Substitutions in a minibinder against a Raineyella antarctica hemerythrin domain protein

The target is a hemerythrin HHE cation binding domain-containing protein from Raineyella antarctica, possibly a single domain of it.

Target sequence: MAEVHWGHDTDHSYPDGRQTMADQPHAPTTISPTSLVANLRAEHASMLTELDRLSRALLCAPKQDYPAARAALEDWLGRVLVPHADSEQDVYALVAAADPGGALSESIRTEHRNLCEAVGRFSEVWQAAAARTWARSLYEAFDAHQHKEEELLFTRLLAA

Starting binder, 74 residues: DYDEAIEDLEAIAKKRGIPLDELVSRIIAAGIRKVDEETISELDAFSNYLSDDEEDRRKAAEKLLEAAKEYEEE

The site is a mostly helical surface running from target Glu111 to His145. It mixes nonpolar residues (Ala118, Trp134, Ala141) with charged ones (Glu111, Glu117, Arg121, Glu140), and the binder faces it with its second and third helices. All structures here are predicted, and every outcome is computed from their interfaces rather than measured.

Each round alters the reference, meaning the best design so far. Substitutions are always in the binder, and residues numbered above 100 always belong to the target.

Round 1. S25P replaces a serine in binder helix 2 that rests against target Arg136. The result is a predicted gain, and this design becomes the reference. Pro25 keeps that contact and adds Ser137. Elsewhere, binder Glu37 forms a salt bridge with Arg113, and binder Glu22 no longer sits near the like-charged Glu140. The compact, rigid ring may seat this part of the helix more snugly.

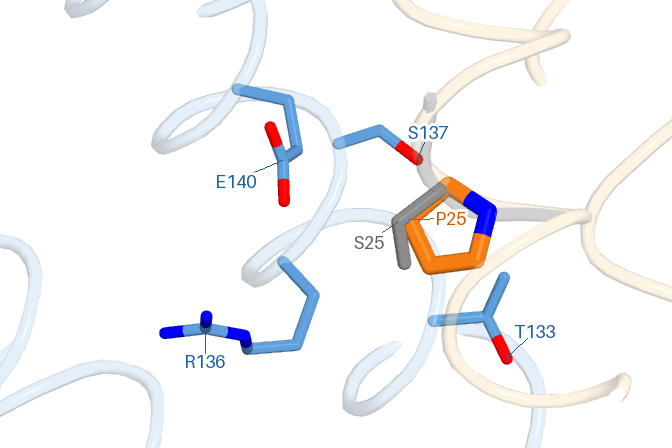
S25P near target Arg136 and Ser137, with the old side chain in gray, the new one in orange and target residues in blue. These views use one predicted model apiece and draw its polar contacts as dashes; the description keeps to bonds found in a majority of the models.

Round 2. T39S, I40P and S47Y all fall in helix 3. Thr39 has no stable partner, Ile40 lies against target Asn114, Glu117, Ala118 and Arg121, and Ser47 touches Ala130, Thr133 and Trp134, hydrogen bonding to the Ala130 backbone. A large predicted loss follows. Neither Ser39 nor Pro40 holds a contact, and Tyr47 meets Arg121 and Trp134 without the hydrogen bond. Lost packing at 40 and added bulk at 47 are both plausible causes.

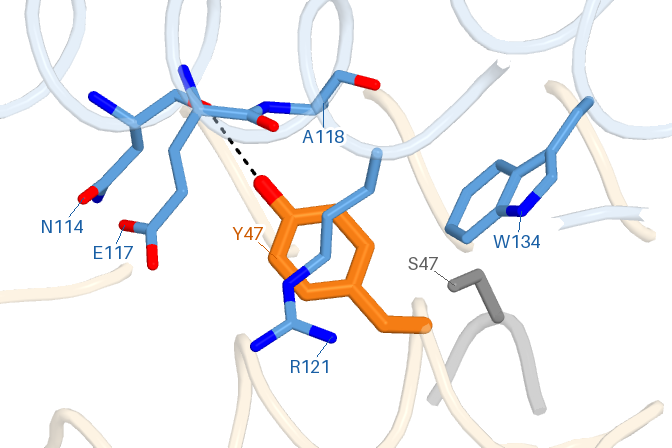
S47Y with target Arg121 and Trp134, the old binder overlaid on the new pose.

Round 3. I32A, R33F and L43Y are tried together. Ile32 contacts target Ala118, Trp134 and Ala141, and its backbone hydrogen bonds to Asn114. Arg33 forms a salt bridge with Glu111 and touches Ala141 and Ala144, while Leu43 leans on Trp134. The set gives a large predicted loss. Phe33 finds Leu115 and Ala141, but Ala32 only grazes Asn114 and Tyr43 hardly reaches Trp134. Thinner nonpolar cover over the tryptophan probably contributes.

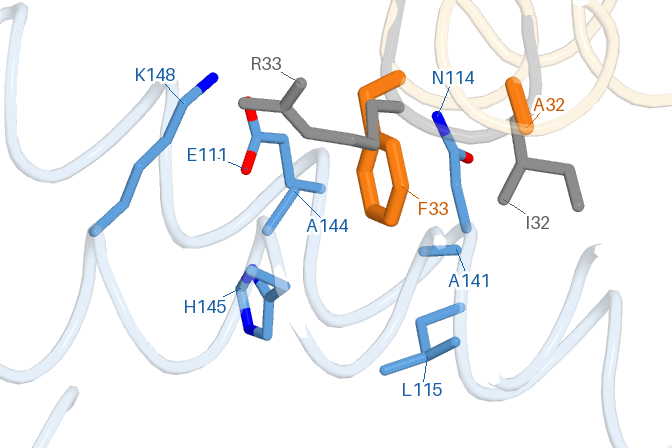
R33F and I32A with target Glu111, Asn114, Leu115 and Ala141.

Round 4. L43A shortens the helix 3 leucine that sits on target Trp134. This is a predicted loss. Ala43 still touches the tryptophan, but binder Ser47 no longer does, and the salt bridge from binder Glu37 to Arg113 disappears. A methyl group likely covers the indole ring less well than leucine does.

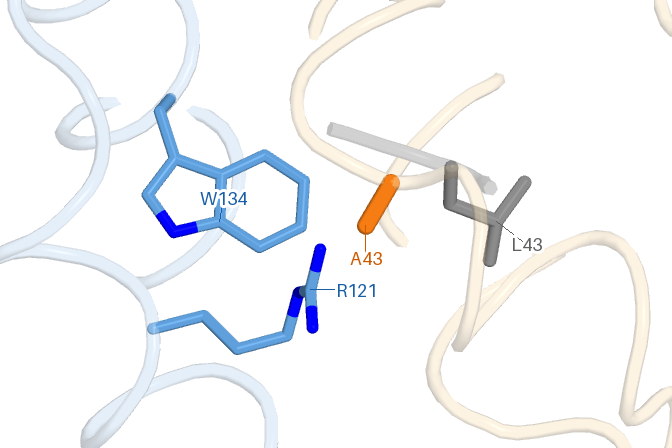
L43A beside target Arg121 and Trp134.

Round 5. I40W, S47A and D52L alter the isoleucine lying across target Asn114, Glu117, Ala118 and Arg121, the serine bonded to the Ala130 backbone, and a loop aspartate that brushes Gln127. Together they bring a large predicted loss. Trp40 retains the isoleucine's partners and adds Trp134, whereas Ala47 keeps only Trp134 and Leu52 has no lasting contact. The missing hydroxyl at 47 or crowding at 40 could outweigh the added contact.

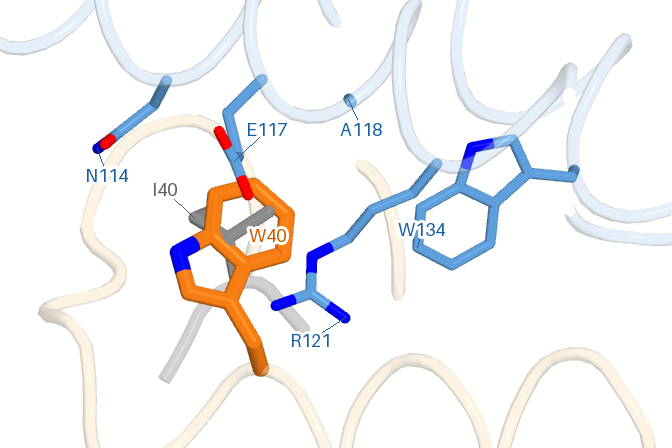
I40W among target Asn114, Glu117, Ala118, Arg121 and Trp134.

Round 6. The substitutions are E37D, S41W and L50F. In helix 3, Glu37 pairs with target Arg113 and Ser41 touches Arg121, while Leu50 in the following loop skims Ala129. The predicted loss is large. Phe50 settles against Ala129, Ala130 and Thr133, with a backbone hydrogen bond to Gln127. However, Asp37 loses the salt bridge, Trp41 finds no partner, and binder Ile32 and Ser47 lose their hydrogen bonds. New contacts at the edge seem to come at the center's expense.

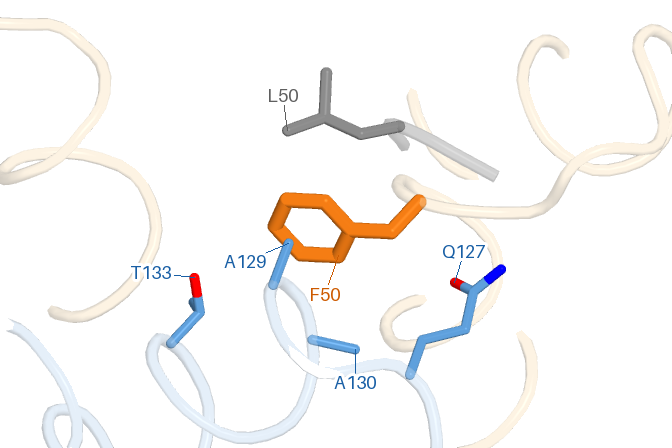
L50F with target Gln127, Ala129, Ala130 and Thr133, the old binder overlaid on the new pose.

Round 7. R26N changes a helix 2 arginine that lies against target Glu140 and forms a salt bridge with it. The design shows a predicted loss. Asn26 still touches the glutamate but is neutral and cannot form the bridge, which suggests that a long, positive side chain suits this spot.

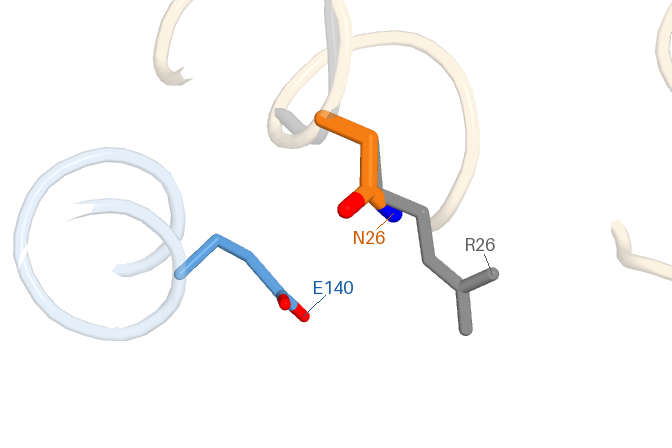
R26N opposite target Glu140.

Round 8. N48E puts a negative charge on a helix 3 position whose asparagine makes only glancing contact with target Ala130. The outcome is a large predicted loss. Glu48 has no persistent partner, and the contacts do not explain so large an effect.

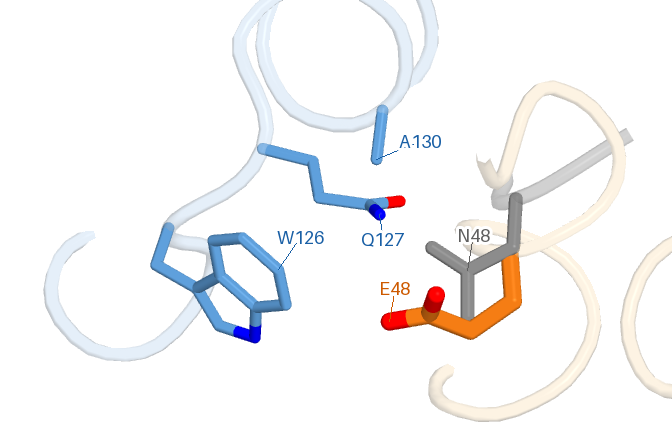
N48E near target Trp126, Gln127 and Ala130.

Round 9. R26K, R33M and F46L come as a set. Arg26 bridges to target Glu140. Arg33 bridges to Glu111 and touches Ala141 and Ala144, but also lies near the positive Lys148. Phe46 has no regular target contact. The set earns a predicted gain, and all three substitutions enter the reference. Lys26 preserves its salt bridge, Met33 fits against Glu111, Ala141 and His145, and Leu46 stays off the interface. Methionine gives up a salt bridge but removes a likely repulsion, which may help, although the credit cannot be divided.

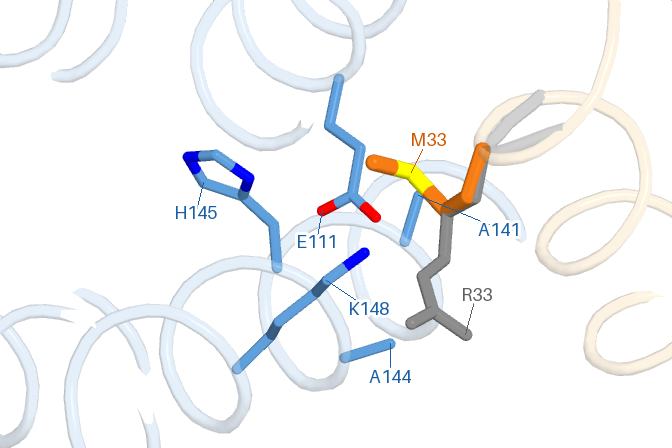
R33M with target Glu111, Ala141, His145 and Lys148.

Round 10. V24I, P25A and S47N replace a valine just reaching target Thr133, the proline on Arg136 and Ser137, and the serine on Ala130, Thr133 and Trp134. The combination produces a large predicted loss. Ile24 remains marginal, Ala25 touches Arg136 and makes a backbone hydrogen bond to Ser137, and Asn47 loses Thr133. Binder Ser41 and Asp44 also shed packing contacts, so helix 3 may sit less well.

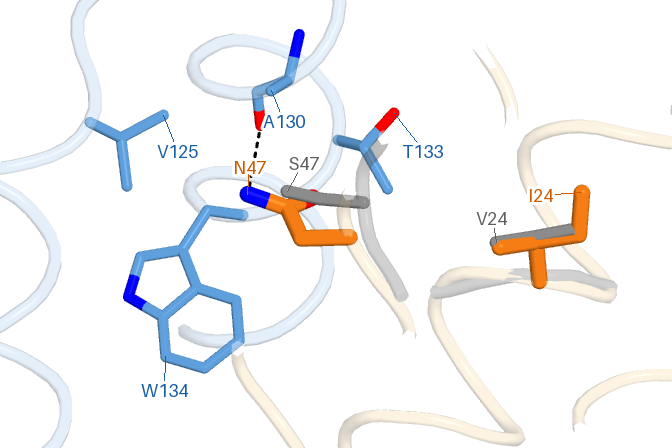
S47N and V24I with target Val125, Ala130, Thr133 and Trp134.

Round 11. I28F, A29S and Y49F are combined. In helix 2, Ile28 rests on target Trp134 and Ser137, and Ala29 on Glu140 and Ala141. The loop residue Tyr49 touches Thr133. A large predicted loss results. The binder can no longer be placed reliably, so no new contacts can be described. An aromatic ring at 28 might crowd the tryptophan, but that is conjecture.

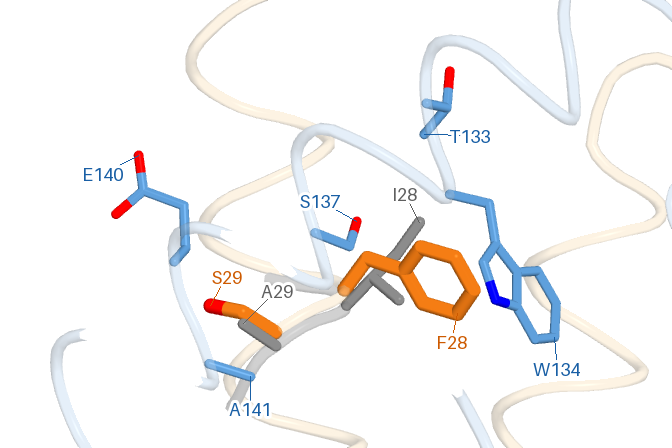
A29S and I28F with target Trp134, Ser137, Glu140 and Ala141.

Round 12. L50F returns on its own, replacing the loop leucine that skims target Ala129. It registers a predicted loss. Phe50 merely skims Ala129 too, and the broader contacts of round 6 do not reappear. The ring adds no evident packing, though the contacts leave the loss itself unexplained.

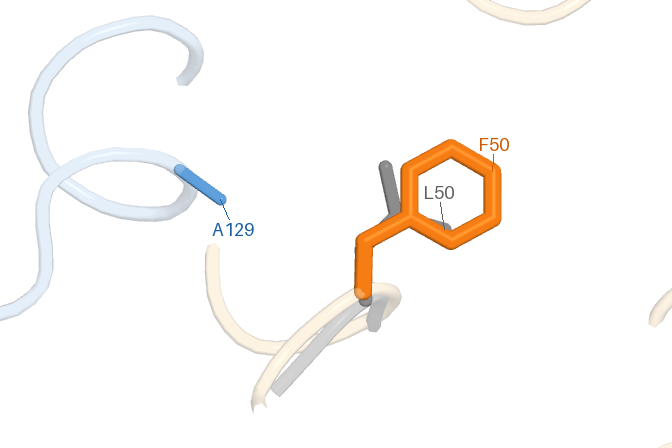
L50F next to target Ala129.

Round 13. A29G removes the helix 2 methyl group that meets target Glu140 and Ala141. The prediction is essentially unchanged, and the reference keeps alanine. Gly29 makes only faint contact with Ser137, Glu140 and Ala141, so the methyl group appears to contribute little.

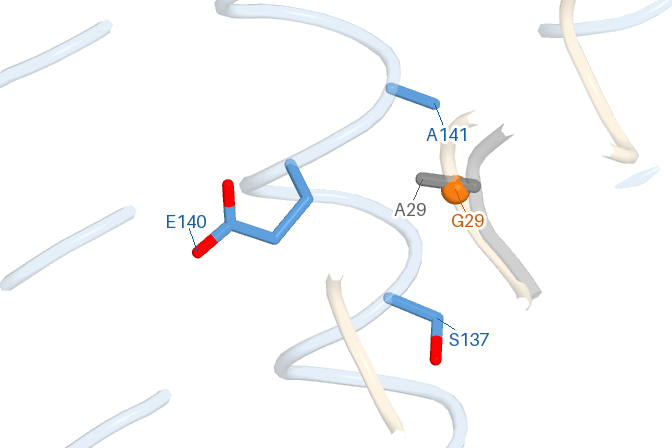
A29G facing target Ser137, Glu140 and Ala141.

Round 14. D36L, E37Q and D44E change three acidic residues. Asp36, in a loop, brushes target Asn114, and Glu37 now lies near the like-charged Glu117. Asp44 forms a salt bridge with Arg121 and touches Val125 and Trp134. The predicted loss is a large one. Leu36 and Gln37 have no stable partners, while Glu44 keeps the aspartate's contacts, leaving no clear explanation at the interface. Asp36 may cap the start of helix 3, which leucine could not do.

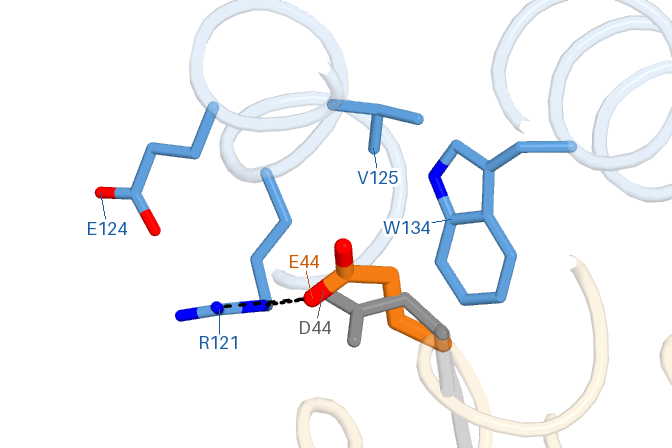
D44E with target Arg121, Val125 and Trp134.

Round 15. I40P, this time alone, replaces the isoleucine against target Asn114, Glu117 and Ala118. It causes a large predicted loss. Pro40 touches Glu117 and Arg121 but misses Asn114 and Ala118. Proline has less reach and no backbone NH, so it probably both empties this patch and disturbs the helix.

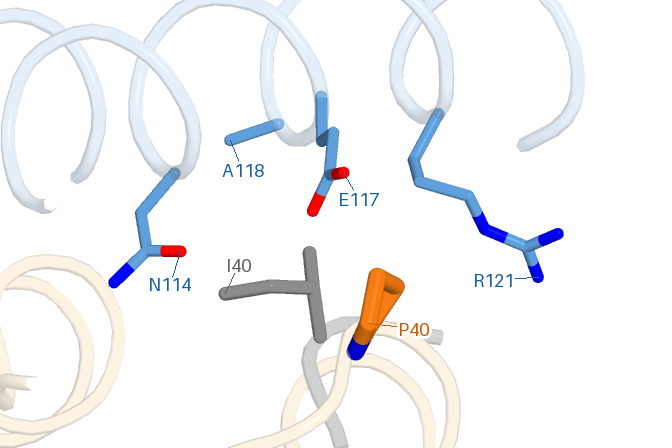
I40P with target Asn114, Glu117, Ala118 and Arg121.

Round 16. T39S, also alone, trims a helix 3 threonine with no consistent target contact. There is no appreciable predicted change, and the reference stands. Ser39 likewise stays clear of the target. Together with round 15, this suggests that I40P could account for the loss in round 2 and that T39S mattered little.

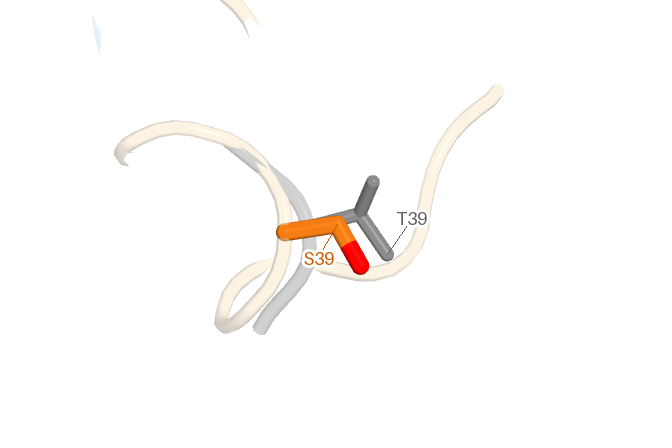
T39S, with no target residue near enough to draw.

Round 17. The set is I32L, I40M and D44S. Ile32 contacts target Asn114, Ala118, Trp134 and Ala141, Ile40 covers Asn114, Glu117 and Ala118, and Asp44 pairs with Arg121. It amounts to a predicted loss. Met40 extends to Arg121 and Trp134, but Leu32, though still hydrogen bonded to Asn114, packs only against Ala118, and Ser44 loses both the salt bridge and Val125. The longer methionine apparently cannot make up for its neighbors.

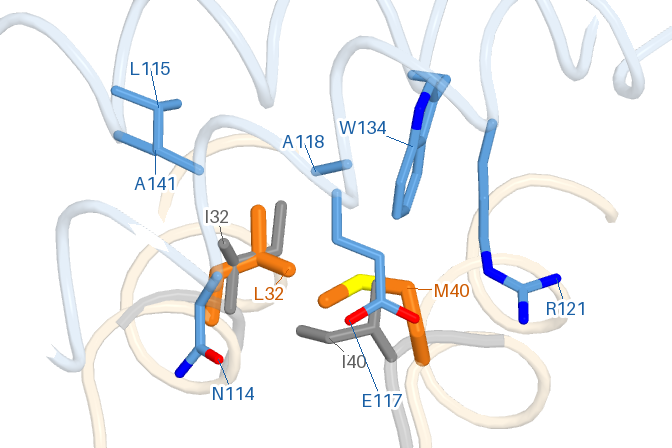
I40M and I32L with target Asn114, Ala118, Arg121, Trp134 and Ala141.

Round 18. P25T, I32M and N48F replace the proline on target Arg136 and Ser137, the isoleucine spanning Asn114 to Ala141, and the asparagine grazing Ala130. The design takes a large predicted loss. Thr25 adds a backbone hydrogen bond to Ser137, Met32 reaches Ser137 and Leu138 but leaves Asn114, and Phe48 has no partner. The binder shifts, taking Lys26 out of its packing with Glu140 and Ile40 off Asn114 and Glu117, which probably costs more than the new contacts return.

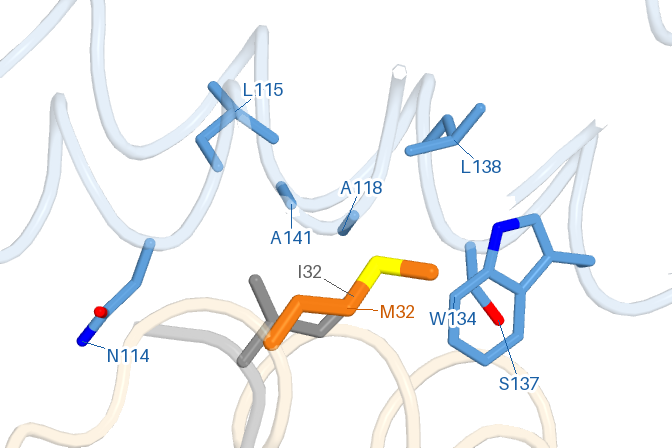
I32M among target Asn114, Ala118, Trp134, Ser137, Leu138 and Ala141.

The best design overall is the reference from round 9, carrying S25P, R26K, R33M and F46L. It shows a large predicted gain over the start, and its interface is modelled with confidence.

Final binder: DYDEAIEDLEAIAKKRGIPLDELVPKIIAAGIMKVDEETISELDALSNYLSDDEEDRRKAAEKLLEAAKEYEEE

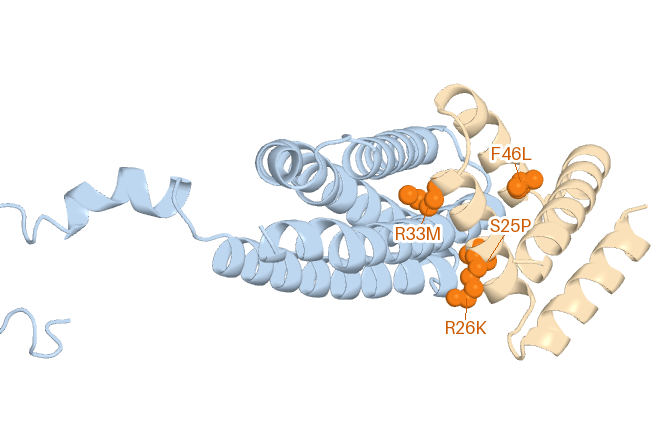
The final complex, with the target in pale blue, the binder in pale orange and side chains that differ from the start as orange spheres.

For this target, the predictions favor an aliphatic core around Trp134 and Ala118, supplied by binder Ile28, Ile32, Ile40 and Leu43. Single substitutions argue against proline at 40 and alanine at 43. Aromatic replacements at 28, 40 and 43, and every alternative at 32, appear only in losing combinations, so the evidence against them is weaker.

Around that core, the predictions favor proline at binder position 25 against target Arg136 and Ser137, a long positive side chain at 26 for Glu140, and aspartate at 44 for Arg121. Methionine suits 33 beside Ala141 and His145, though it is never tested alone. A small serine at 47 fits against Ala130, Thr133 and Trp134, and every set that replaces it loses. Glycine at 29 and serine at 39 are tolerated. Glutamate at 48 and phenylalanine at 50 are best avoided, as is added bulk that wins new contacts while displacing the central ones.